The target was a DUF3791 domain-containing protein from Erysipelothrix, possibly a single domain of the full protein. Its binding site spread across several strands, their connecting loops and a helix. The binder was a nanobody of 120 residues, numbered here sequentially along its chain.

Target sequence: MEWYMSVGSFPDREDLVATIFYQSKTIVEVSQENGFFEVCFYENDNKSYPLDEVLEMLDKAKKKLYRLRLDDK

Starting nanobody: QVQLQESGGGLVQPGGSLRLSCAASGSSSGNYPIGWYRQAPGKQREQVATIGDDGSIYYADSVKGRFTISRDNAKNTVYLQMNSLKPEDTAVYYCNAMKPDDDDYYQMSWGQGTQVTVSS

The two are predicted to dock like this:
Amino acid sequence: MEWYMSVGSFPDREDLVATIFYQSKTIVEVSQENGFFEVCFYENDNKSYPLDEVLEMLDKAKKKLYRLRLDDK
Amino acid sequence: QVQLQESGGGLVQPGGSLRLSCAASGSSSGNYPIGWYRQAPGKQREQVATIGDDGSIYYADSVKGRFTISRDNAKNTVYLQMNSLKPEDTAVYYCNAMKPDDDDYYQMSWGQGTQVTVSS
Repeated sequence: MEWYMSVGSFPDREDLVATIFYQSKTIVEVSQENGFFEVCFYENDNKSYPLDEVLEMLDKAKKKLYRLRLDDK
Repeated sequence: QVQLQESGGGLVQPGGSLRLSCAASGSSSGNYPIGWYRQAPGKQREQVATIGDDGSIYYADSVKGRFTISRDNAKNTVYLQMNSLKPEDTAVYYCNAMKPDDDDYYQMSWGQGTQVTVSS
């Protein structure tokens, strides 16, 4: 599995965080603070990834976080 | 829901070794991806090592050759063997686990953290 995504509660956050992985390496965390989606990039070794694959995963993460907030109501 | 318990942290001199444990409970499905992360005060959390459900392993460059992640499925426990410790390794170490939830993502759970201090 090349790309995958997890969602969970983080010890330092109040809202759910989506994490995007490539082959077990953490690439980005997507979070929502004060009503805004934010990304936090983990350190990388100057590796690059196909743009459309990254955009797809970021879009997936954002949509999933939104749906999970609605379902918690 | 997976519950995680870290142990094995402590105070150690530079060049020393520690072995961290991450014990999982709450599900008998014993082959989740499990990772170790660390965060020093005032710094961004960083990934240290992850062992995937297919046995793939990631190490951060800063720990390659010094740290080894391993899994004992019979005990539902993942270990991080840390050798040749440096003051820069001082941090709270957290484990996390990723349990499959449905077809499109994993549910991530974190442990509470264990302090590692490397100081002379």

All structures and binding effects were computed, and would need confirming by experiment.

In the starting design, CDR3 ran alongside a target strand, with binder Y106 and M108 making backbone hydrogen bonds to the target's M5 and V7. CDR2 lay against target S24 and K25, while the framework met the region around target F10 and Y42. Each mutant was built from the best design so far, the incumbent, and compared with it.

Y58N/Y105E weakened the interface, according to the model. In CDR2, Y58 had rested against target S24 and K25 and hydrogen-bonded to K25, whereas the shorter asparagine only grazed Q23 and S24. In CDR3, Y105 had covered target M5, V7 and K64. Glutamate gave up V7 but reached K60 and formed a salt bridge with K64. The new charge pair apparently could not repay the loss of two aromatic rings.

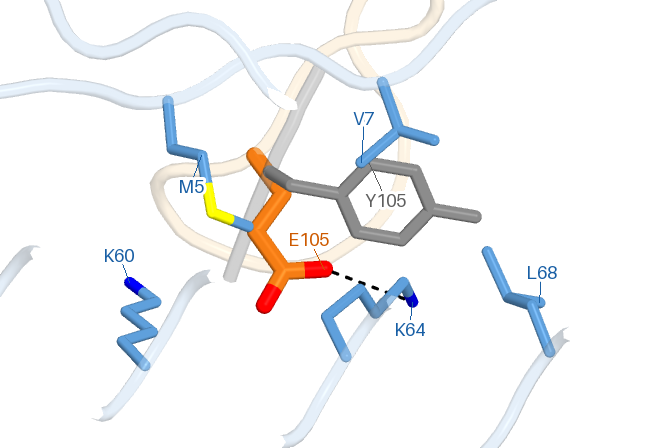
Y105E near target M5, V7, K60 and K64, with the old side chain gray, the new one orange and target residues blue. Here and below, any dashes link polar atoms that lie close in one sampled model; the text counts only contacts that most of the models share.

Y58H/D102T/D104A seemed, in prediction, very unfavorable to binding. Y58 had engaged target S24 and K25, but in CDR3, D102 had no steady partner and D104 only brushed target K60. The mutant could not be placed reliably on the target, so its contacts offered no explanation.

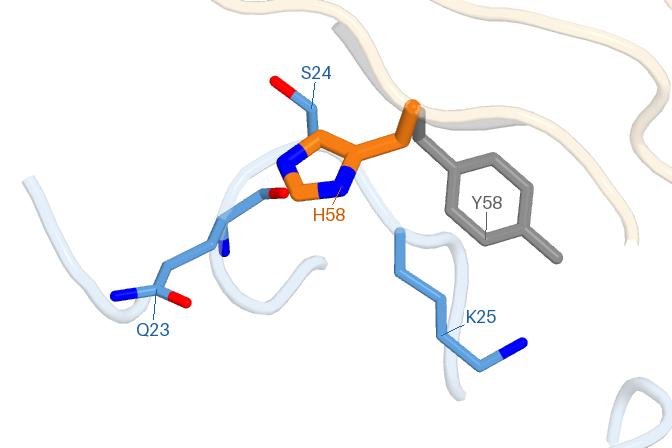
Y58H beside target Q23, S24 and K25, overlaid on the incumbent's pose.

G52N/Y58L gave a nanobody predicted to bind better. G52 in CDR2 had scarcely reached target S24, and asparagine supplied a side chain that hydrogen-bonded to it. L58 still lay against target S24 and K25, though without the tyrosine's hydrogen bond, suggesting that nonpolar contact could suffice there. Both mutations entered the incumbent, with the credit shared.

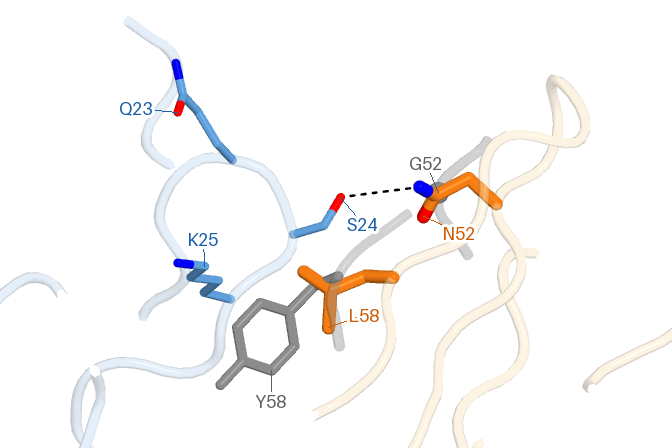
Y58L and G52N beside target Q23, S24 and K25.

M98A/D103G/Y105H greatly weakened the modelled interface. In the incumbent's CDR3, M98 touched target Y4 and F21, D103 made a salt bridge with target K64, and Y105 covered M5, V7 and K64. No dependable complex emerged. Trimming nonpolar surface while removing a charge pair may have left the loop too little to hold.

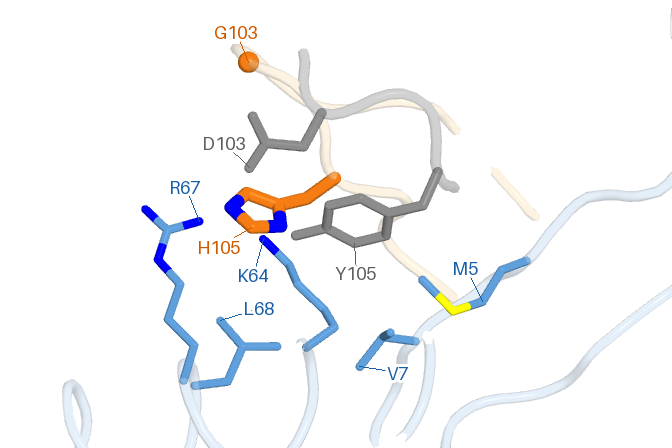
Y105H and D103G near target M5, V7 and K64, overlaid on the incumbent's pose.

M98L/Y106F appeared to favor binding in the calculation. L98 kept the contact with target F21 but lost Y4. F106, like the tyrosine before it, lay against target Y4 and S6 and made backbone hydrogen bonds with M5 and V7, so the hydroxyl seemed dispensable. The contacts did not explain the gain, although leucine has less flexibility to lose on binding than methionine. Both mutations were carried forward.

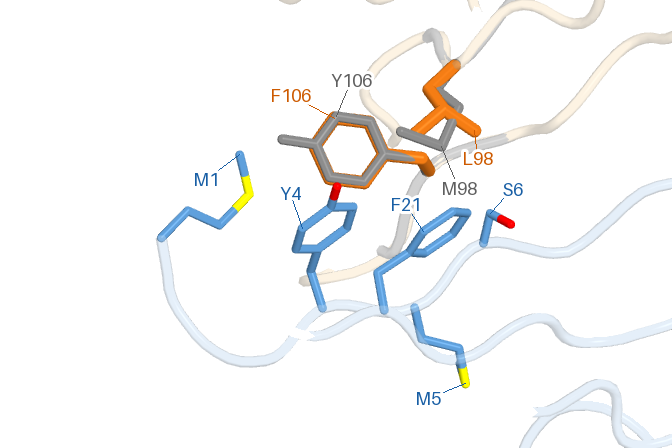
Y106F and M98L among target Y4, M5, S6 and F21.

N52L/L98E made the expected binding much worse. Leucine could not reproduce the side-chain hydrogen bond from N52 to target S24, and glutamate put a charge where L98 had met the ring of target F21. Either could have been costly, but the binding position was too uncertain to tell.

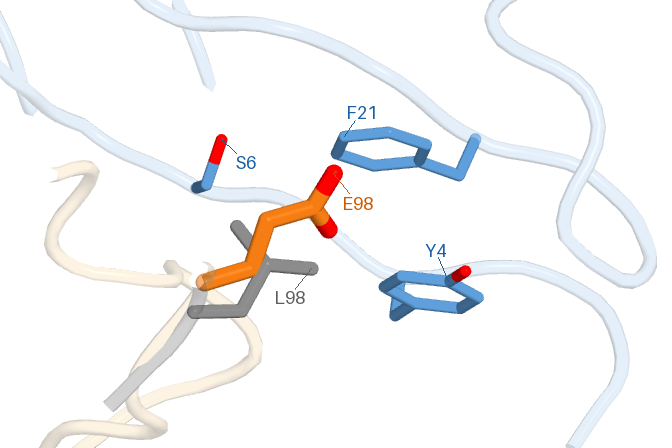
L98E near target Y4, S6 and F21, overlaid on the incumbent's pose.

L98M/Y105T, the model said, weakened the interface. Methionine at 98 regained target Y4 alongside F21. Threonine at 105 kept target M5 but lost K64, which the tyrosine had touched. It was probably too short to span the distance from strand to helix, though the return to methionine may also have contributed.

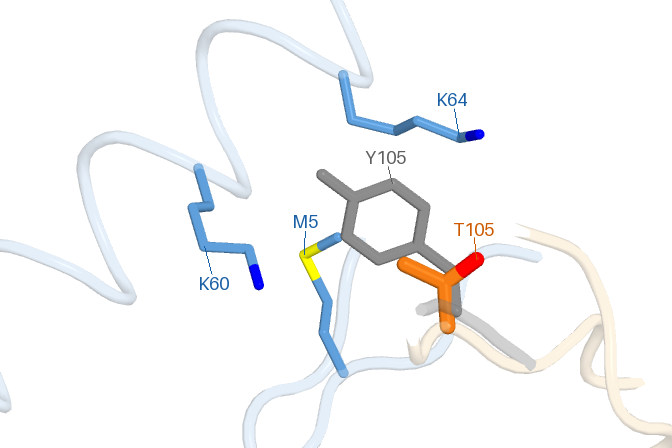
Y105T near target M5, K60 and K64.

L98F/Y105F looked strongly unfavorable to predicted binding. L98 had rested against target F21, and Y105 against M5 and K64; the mutant yielded no trustworthy arrangement. A rigid ring might have crowded position 98, or the hydroxyl at 105 might have mattered. Conservative-looking substitutions were evidently no guarantee of a similar result.

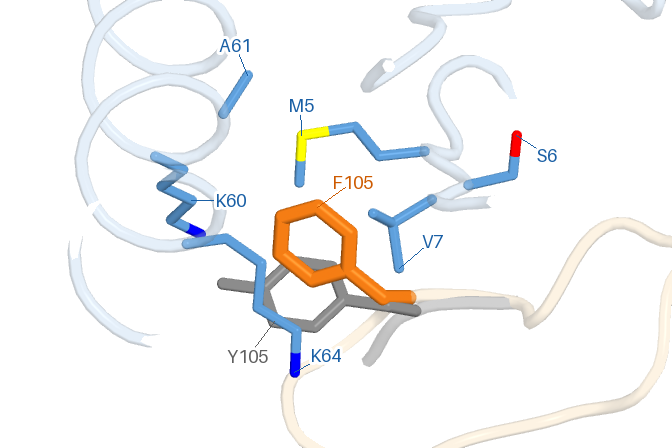
Y105F near target M5, V7, K60 and K64.

L58N/M108Y left the nanobody predicted to bind far worse. L58 had covered target S24 and K25. M108 in CDR3 had fitted among target S6, F10, T19 and F21 while its backbone bonded to V7. The mutant's placement was unreliable. A stiff tyrosine may not suit a space filled by a flexible methionine, but the smaller, polar residue at 58 was also suspect.

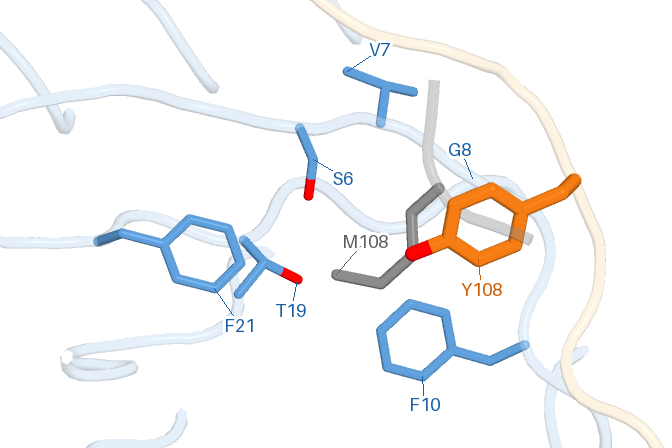
M108Y among target S6, V7, F10, T19 and F21, overlaid on the incumbent's pose.

D104Y/Q107F sharply weakened the interface in the model. These CDR3 residues had been marginal, D104 skimming target M5 and Q107 skimming V7. The mutant settled into no convincing complex, and the loss of such light contacts could not explain that. The two added rings may have disturbed the loop's shape.

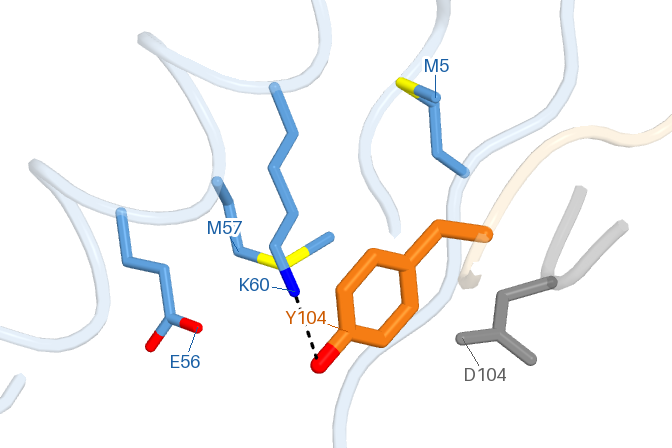
D104Y near target M5, E56, M57 and K60.

N52H/Y105E/F106N seemed highly unfavorable to computed binding. It replaced the hydrogen-bonding partner of target S24, along with the rings lying against target M5 and K64 (Y105) and Y4 and S6 (F106). The new contacts could not be established. Polar replacements plausibly stripped away the cover around the paired backbones.

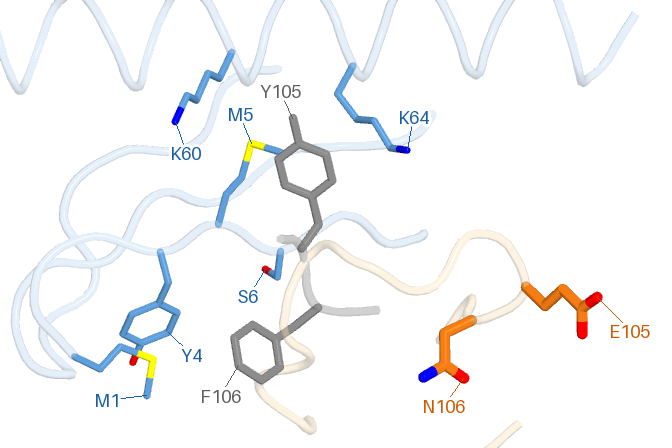
F106N and Y105E near target Y4, M5, S6 and K64, overlaid on the incumbent's pose.

Y59F/Y105I made essentially no difference to predicted binding. Position 59 in CDR2 had no stable target contact with either ring. I105 retained target M5 and K64 and added S6, while framework Q44 picked up target C40. Position 105 therefore seemed able to manage without an aromatic ring, given a suitable hydrophobic substitute. The incumbent stayed in place.

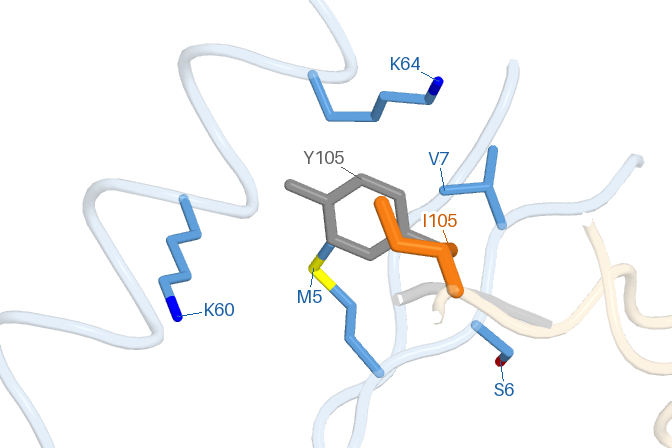
Y105I near target M5, S6, V7 and K64.

Y105Q/F106S severely weakened the predicted interface. The rings that had met target M5 and K64, and Y4 and S6, again gave way to polar groups, and no binding geometry could be trusted. Glutamine and serine can both make backbone hydrogen bonds, so the likelier problem was lost side-chain packing.

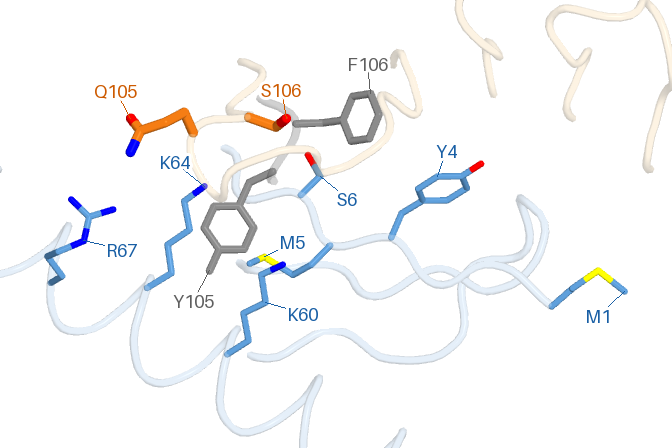
F106S and Y105Q near target Y4, M5, S6 and K64.

L58N/L98G/D104Y appeared very unfavorable in the binding prediction. It removed the leucines facing target S24 and K25 and target F21, and put a ring where D104 had just reached target M5. The model could not position this mutant with confidence. Glycine would leave F21 less covered and might loosen CDR3, but both other mutations had also appeared in poorer mutants.

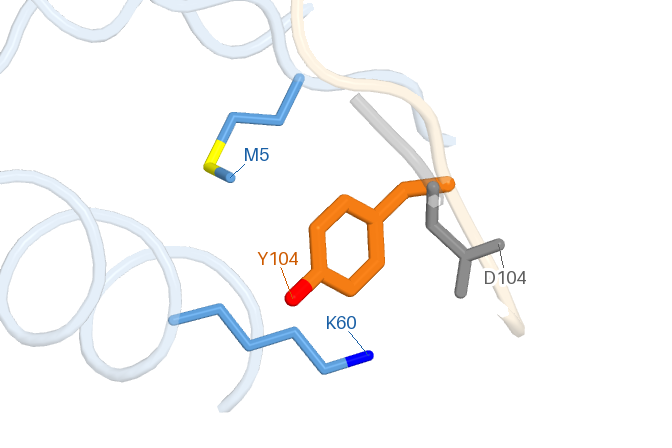
D104Y near target M5 and K60.

N52F/L58I/Y105H produced a binder expected to hold the target far less well. F52 touched target S24 but lost the hydrogen bond. I58 kept target S24 and K25, and H105 kept M5 and K64 while adding V7. In the framework, Q47 lost its contact with target K25 and Q44 gained C40. The missing hydrogen bond may have mattered, but these modest shifts did not account for so large a drop.

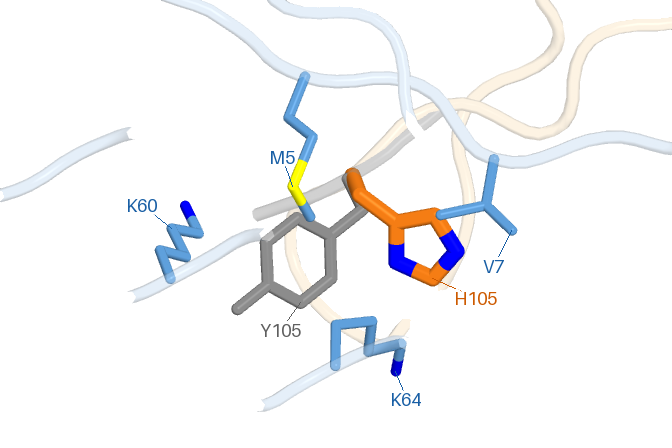
Y105H near target M5, V7, K60 and K64.

D101M/Y105W/Q107L strengthened the interface, by the model's estimate. D101 in CDR3 had lacked a steady partner, whereas methionine reached target V7. Y105 had touched target M5 and K64; tryptophan kept both and spread onto S6, V7, A18, K60 and A61. Its broad ring seemed well suited to the nonpolar surface between strands and helix, including the lysines' hydrocarbon stems. L107, like the glutamine, only grazed V7, and binder L98 gained target Y4. The contacts pointed to tryptophan, but it was never tested alone, and all three mutations joined the incumbent.

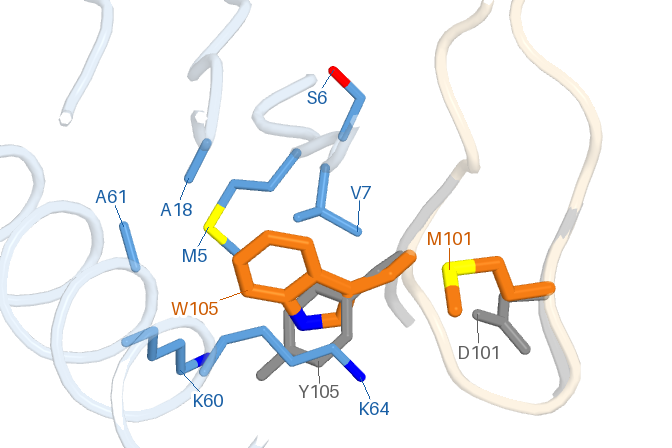
Y105W and D101M among target M5, V7, A18, K60, A61 and K64.

L98K/D103K/F106M seemed strongly unfavorable to modelled binding. K98 still touched target Y4 and F21, but brought a charge to those rings. K103 lost the salt bridge to target K64, although binder D102 formed one instead. M106 kept the backbone bonds and the contact with target S6 but lost Y4. Elsewhere, binder R45 lost its hydrogen bond to target Y42, Q44 gained contact with Y42, and M108 lost target T19. The cost probably came from several of these changes together.

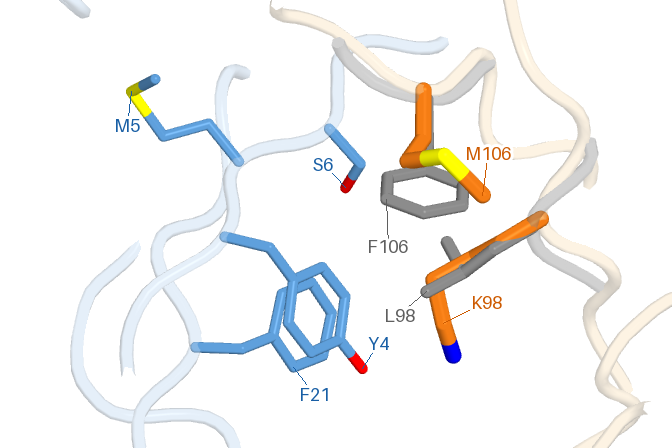
F106M and L98K among target Y4, M5, S6 and F21.

The best design overall carried G52N/Y58L/M98L/D101M/Y105W/Y106F/Q107L. It was predicted to bind far better than the starting nanobody, with a confidently modelled interface.

Final nanobody: QVQLQESGGGLVQPGGSLRLSCAASGSSSGNYPIGWYRQAPGKQREQVATINDDGSILYADSVKGRFTISRDNAKNTVYLQMNSLKPEDTAVYYCNALKPMDDDWFLMSWGQGTQVTVSS

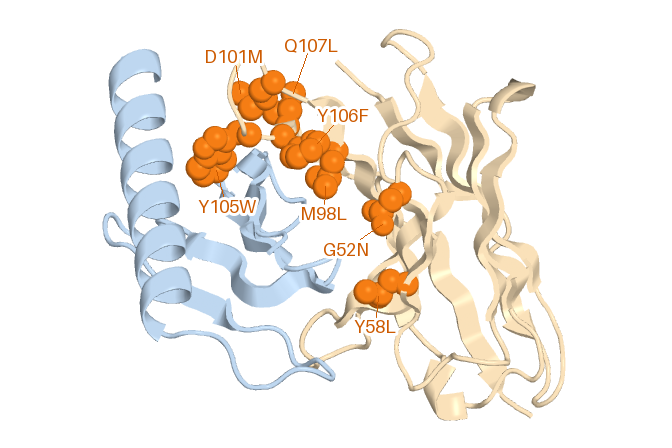
The whole final complex, with the target pale blue, the binder pale orange and side chains that differ from the start as orange spheres.

For this target, the predictions favored a CDR3 that paired its backbone with target M5 and V7 and surrounded that pairing with hydrophobic side chains. The preferred set was tryptophan at 105 reaching the helix, phenylalanine at 106 against target Y4 and S6, leucine at 98 against F21, and methionines at 101 beside V7 and at 108 near F10 and F21. Aspartate at 103 complemented target K64. In CDR2, the predictions favored asparagine at 52 to hydrogen-bond with target S24, and leucine at 58 against S24 and K25.

The framework was never varied, but supplied much of the remaining interface. Binder R45 made salt bridges with target D12 and E29, Y37 and Q47 hydrogen-bonded to target T26, and Y94 and W110 rested against target P11.

The predictions disfavored mutants with charged, tiny or aromatic residues at 98, small or polar replacements at 105 and 106, asparagine at 58, loss of N52, or new rings at 104, 107 and 108. Because every mutant combined mutations, these preferences remained inferences about individual positions.